Client: What is the target, and where does the binder sit?

Consultant: It is the ATP synthase delta subunit, or possibly one domain of it, from an unclassified Candidatus Dependentiae organism. The site is mostly helical, with aromatic and aliphatic side chains flanked by lysine and arginine.

Client: I have a 68-residue minibinder. These are the sequences.

Target: MQVEIDLITKKYASAFLNVFSDQIKDNNLSGWIKLKNFLSKNKFFYIYLHIPTISHLTKQKALIRVAQALDLQKPIIKMMFVLLEHNRIEMLDKVLNNIIILYRQKINTKLFKVTSPYNLNEFEQKIILDFTKSIAKCNVDAEFIIDKKLIAGLRIQSLTFLWERSVAKQLRGIKRSVFKQVGLW

Starting binder: MSKAKEILRRMLEVPRRNGPDMEAELRELIQEFVEATGDEEHVRAFVRFALAYAELDDEELERFLEEN

Structure prediction before any mutation:
Amino acid sequence: MQVEIDLITKKYASAFLNVFSDQIKDNNLSGWIKLKNFLSKNKFFYIYLHIPTISHLTKQKALIRVAQALDLQKPIIKMMFVLLEHNRIEMLDKVLNNIIILYRQKINTKLFKVTSPYNLNEFEQKIILDFTKSIAKCNVDAEFIIDKKLIAGLRIQSLTFLWERSVAKQLRGIKRSVFKQVGLW
Amino acid sequence: MSKAKEILRRMLEVPRRNGPDMEAELRELIQEFVEATGDEEHVRAFVRFALAYAELDDEELERFLEEN
């Protein structure tokens, strides 16, 4: 019984972070903590949500008012609605705890793709990781990829970041400039 | 009006007693509150009360109930 609840709440939390990954910003975490604190101190609200004579729509309105008062973002409001619709609103506190834990784990380490024209030795990889860590200001991990089309240089990228110094980038700039001059006539 | 406020005062006391039937008592009082205030008004008033309970100490809660 307890193991099944733990698996379900982790599944909801993982799904939440995957579905809303593009909408989650740094300030979302503080809102989730405020909601956690409200729920831990307030059995009135949980009991209210389980009263069967209160309509589904009315319960949703109550959730919106709490979310507005706590400055919660749209993703967590949608999660609360999903739990309510699935008759699993009693799991909200556990789902919320798992969201906070999983999100903190996710933001502690960022994965970068490091592309180079030739294989990098361990010393070169460490220098690049230290540089990437100084830029990212968190722990980093890297996937090192060889792409000879760079010709010379380096590309460091993630979903939200691109840093590149390469001969290929410079050549693309020269090619564009030549085409501009030809078009003048 | 005083009926809805009286129900809120009774709801405030139930956790302070921390009795074995706390959940059942609170459920009945919340249902009375909903019936006394109606569908639209109870949402606003109940949520304001719940938020106040989570943030305010006992002295502030008494002032909240007197003012609202």

Consultant: Every structure and binding effect here is a computed estimate that only experiments could confirm.

Client: What does R44Y/F49V do to the starting binder?

Consultant: Both positions are in the binder's third helix, where R44 rests against target R65 and F49 against target F44. The variant ranks worse. Y44 still meets R65, but V49 has no steady contact. Despite a few contacts gained elsewhere, losing the aromatic pairing is a plausible cost.

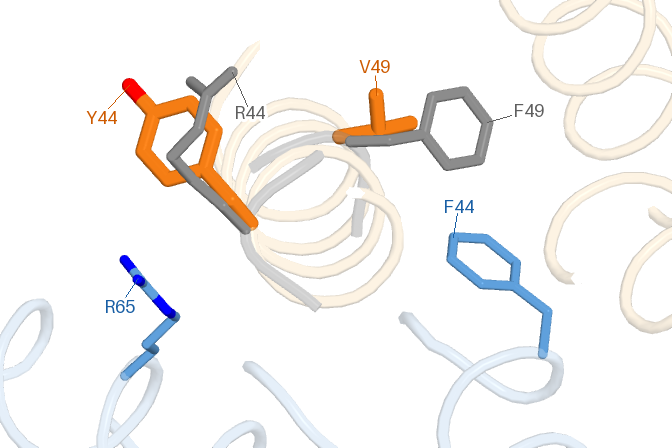
R44Y/F49V beside target F44 and R65, with old side chains gray, new ones orange and target residues blue. These views use one predicted model apiece and draw its polar contacts as dashes; the description keeps to bonds found in a majority of the models.

Client: And E40N/R44K?

Consultant: Binder E40, in a loop, forms a salt bridge with target K61, while binder R44 touches target R65. Computed binding goes down sharply, and the binder cannot be placed reliably. Losing an acid beside this basic patch may be responsible, though the two changes are not separated.

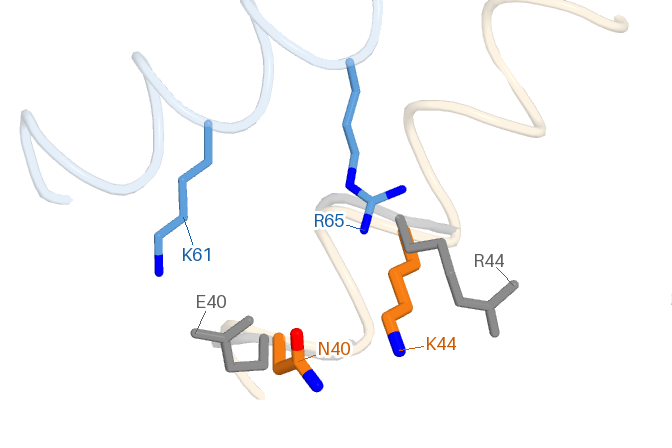
E40N/R44K overlaid on the earlier pose, with target K61 and R65.

Client: What about P15Y/R44Y?

Consultant: P15, in the binder's first helix, touches target F44, and binder R44 lies against target R65. The variant ranks about the same. Y15 reaches target K43 as well as F44, and Y44 keeps R65. R44Y seems tolerable here, which points toward F49V as the earlier liability.

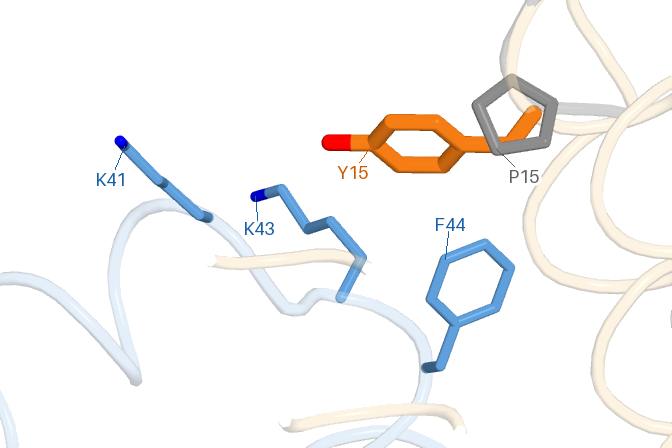
P15Y with target K41, K43 and F44.

Client: How does L26N fare?

Consultant: L26, in the binder's second helix, nestles against target F44 and I47. The variant is expected to be a much weaker binder, with no dependable docking position. A polar amide probably suits this greasy spot poorly.

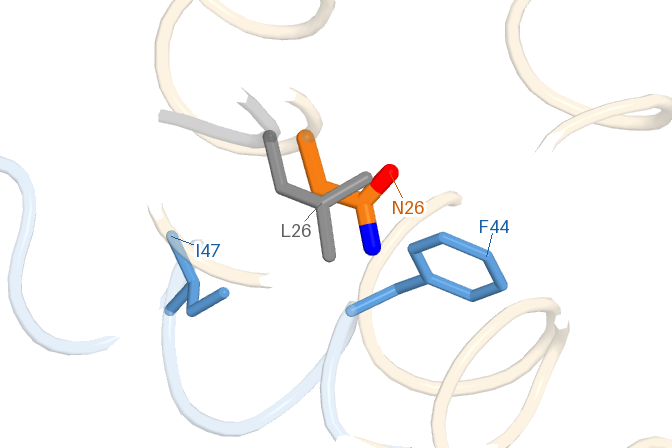
L26N superimposed on the earlier pose, with target F44 and I47.

Client: And its neighbor, with R27F?

Consultant: Binder R27 lies along target I47. The predicted effect is strongly negative, and the binder's placement becomes uncertain. A rigid ring may not fit where a flexible chain does, but the contacts do not settle it.

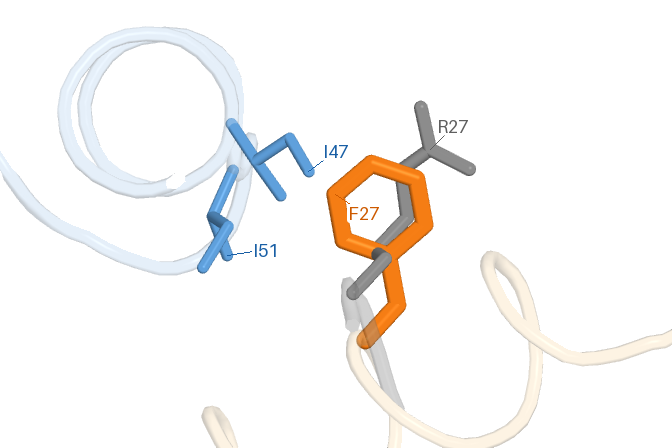
R27F with target I47 and I51.

Client: What happens with F49Y/A54P?

Consultant: In the binder's third helix, F49 contacts target F44 and A54 contacts target F38. The modelled interaction gets much weaker. The binder shifts, with Y49 still on F44 and P54 now against target K41. Proline may distort the helix, though the added hydroxyl could also matter.

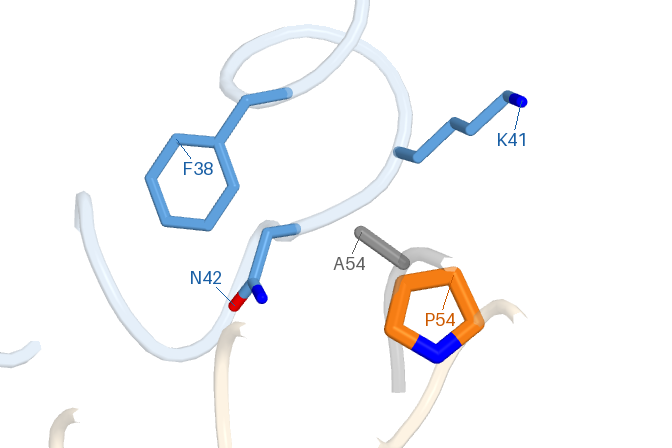
A54P with target F38, K41 and N42.

Client: And F46Q?

Consultant: Binder F46, in that same helix, sits among target F44, F45 and Y48. The variant ranks far worse, and no convincing arrangement emerges. Glutamine presumably cannot replace a broad nonpolar ring in this aromatic cluster.

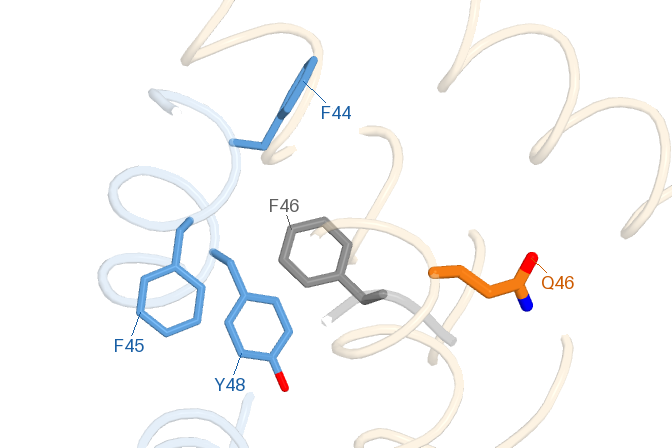
F46Q placed on the earlier pose, with target F44, F45 and Y48.

Client: What does P15L/A50N do?

Consultant: Binder P15 touches target F44, while binder A50 touches target F38 and makes a backbone hydrogen bond with target N42. Computed binding goes up, making this the running best. L15 keeps F44, and N50 retains the bond while fitting against target F38, N42, F44 and F45. Binder A54 gains a backbone hydrogen bond to target K41, although binder M11, M22 and I30 lose contacts. Fuller packing at 50 may help, as may a more helix-friendly residue at 15; neither can take sole credit.

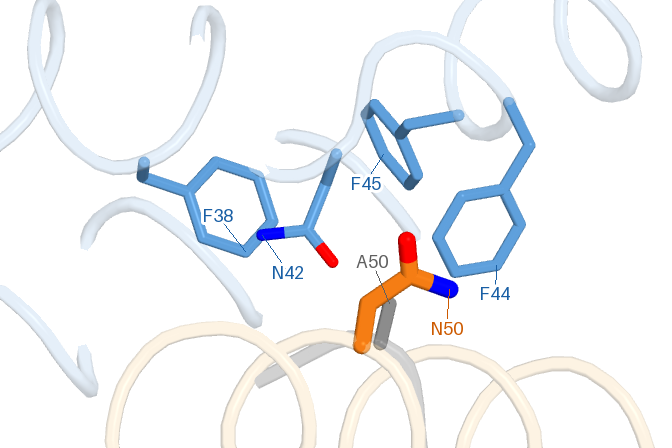
A50N with target F38, N42, F44 and F45.

Client: What if V43L is added to that?

Consultant: V43, in the binder's third helix, sits against target K61 and A62. The predicted effect is strongly negative. L43 also reaches target R65, but binder R44 loses that contact, and binder N50 loses its backbone bond to target N42. Leucine's shape may nudge the helix out of place.

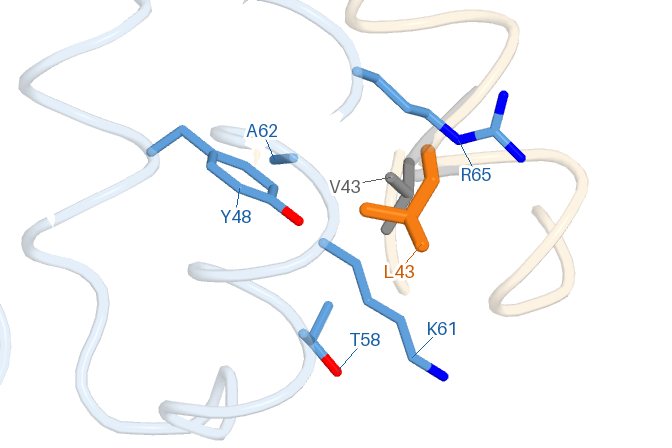
V43L with target Y48, T58, K61, A62 and R65.

Client: How about N50I?

Consultant: Binder N50 contacts target F38, N42, F44 and F45. The modelled interaction gets far weaker. I50 keeps the three rings and the backbone bond but no longer packs against N42, and binder F46 loses target F45. A branched, nonpolar side chain seems a poor match beside that target amide.

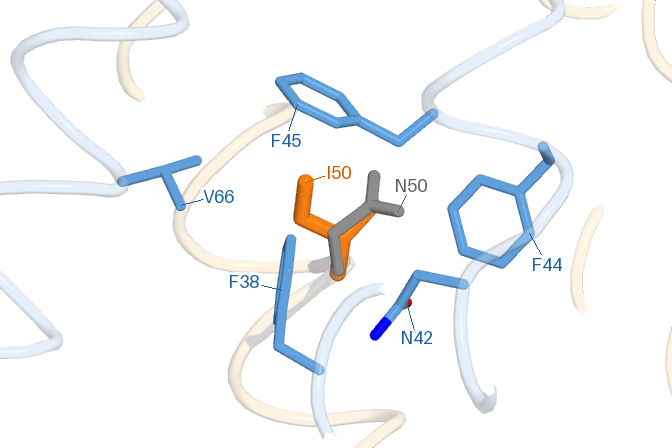
N50I with target F38, N42, F44, F45 and V66.

Client: And the smaller N50V?

Consultant: It replaces the same asparagine between target N42 and the rings, and it ranks worse. V50 touches all four neighbors, but its backbone bond to N42 disappears, as do the bond from binder A54 to target K41 and the contact of binder V47 with target V66. Both replacements suggest that this position needs more than nonpolar packing.

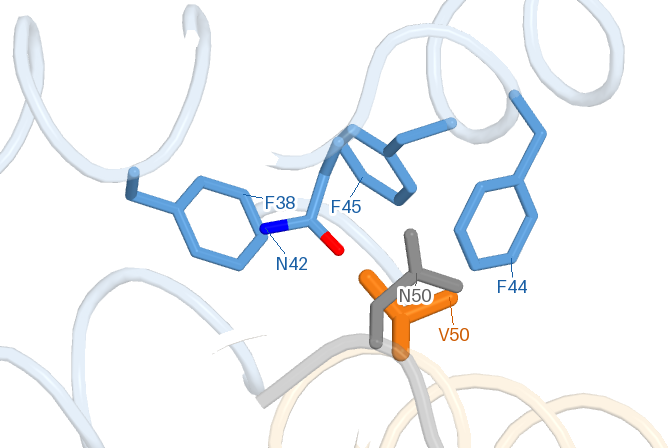
N50V with target F38, N42, F44 and F45.

Client: What does R44E do?

Consultant: Binder R44 lies against target R65, like charge beside like. The variant is expected to be a stronger binder and becomes the running best, retaining P15L/A50N. E44 keeps the contact and adds a salt bridge to R65, though binder N50 loses target F45. Turning repulsion into attraction is the likely reason.

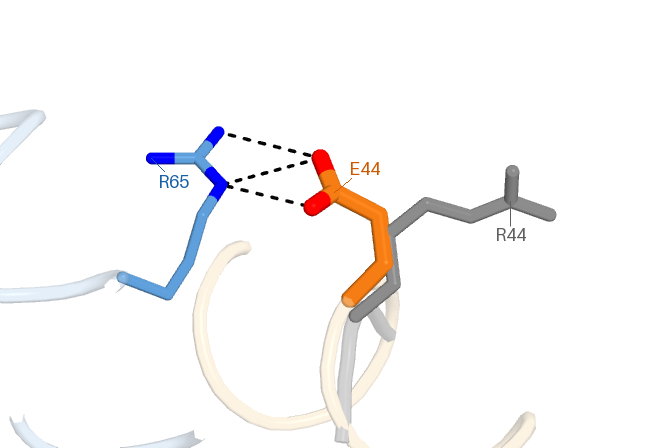
R44E with target R65.

Client: And E23Y/V43M on top of that?

Consultant: E23, in the binder's second helix, touches target I47, and binder V43 touches target K61 and A62. Computed binding is essentially unchanged, so the running best stands. Y23 moves to target K43 and F44, while M43 adds target T58 and R65. Binder V34 and H42 gain contacts, but binder L26, V47 and A54 lose some, so the trades may cancel.

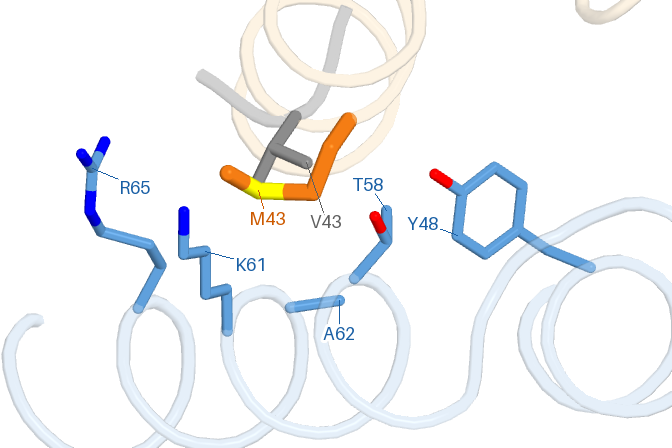
V43M with target Y48, T58, K61, A62 and R65.

Client: What about V43M/A54S?

Consultant: Binder V43 rests on target K61 and A62, and binder A54 now rests on target K41. The predicted effect is neutral, and neither change is kept. M43 again extends its reach and S54 makes a backbone hydrogen bond with K41, but binder E23 and L26 lose target I47. Flexible methionine may fit where branched leucine struggles, although it only appears alongside other changes.

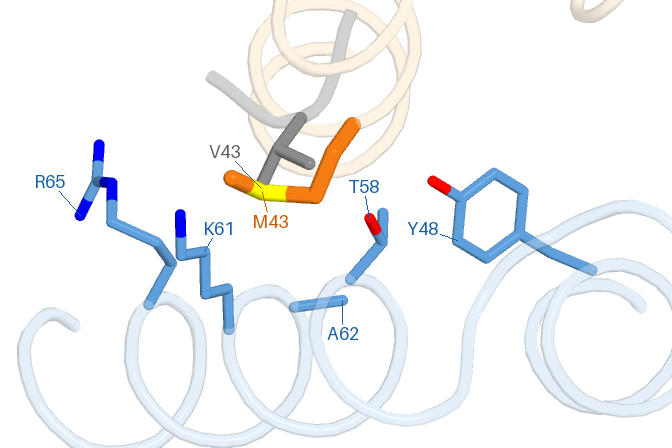
V43M among target Y48, T58, K61, A62 and R65.

Client: And R27Q/A54S?

Consultant: In the running best, binder R27 contacts target I47 and I51, and binder A54 contacts target K41. The variant ranks about level and is not carried forward. Q27 keeps both isoleucines, and S54 again bonds to K41 through the backbone. Given R27F, position 27 may need flexibility more than charge.

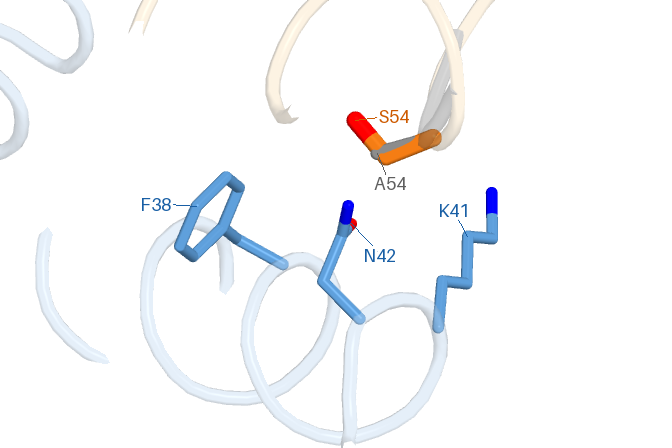
A54S with target F38, K41 and N42.

Client: Which design is best overall?

Consultant: The one carrying P15L/R44E/A50N. It ranks far better than the start, and its predicted interface is confident.

Final binder: MSKAKEILRRMLEVLRRNGPDMEAELRELIQEFVEATGDEEHVEAFVRFNLAYAELDDEELERFLEEN

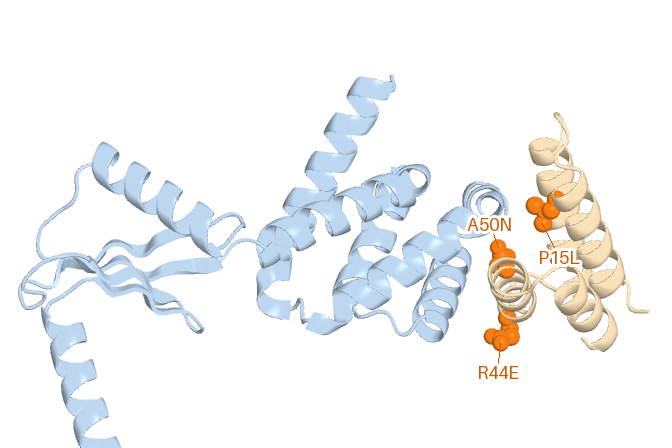
The final complex, with the target pale blue, the binder pale orange and side chains differing from the start as orange spheres.

Client: So what does this target want from a binder?

Consultant: The predictions favor a nonpolar center: binder F46 among target F44, F45 and Y48, binder F49 and L15 on target F44, and binder L26 and I30 on target I47. They favor acids at binder 40 and 44, facing target K61 and R65, and asparagine at binder 50, which hydrogen bonds to target N42 in the final model. Valine suits binder 43, and a flexible chain suits 27.

On the binder, they argue against polar amides at 26 or 46, phenylalanine at 27, leucine at 43, and isoleucine or valine at 50. Paired changes also cast doubt on valine at 49, proline at 54 and removing the acid at 40. Extra contacts alone do not ensure better predicted binding.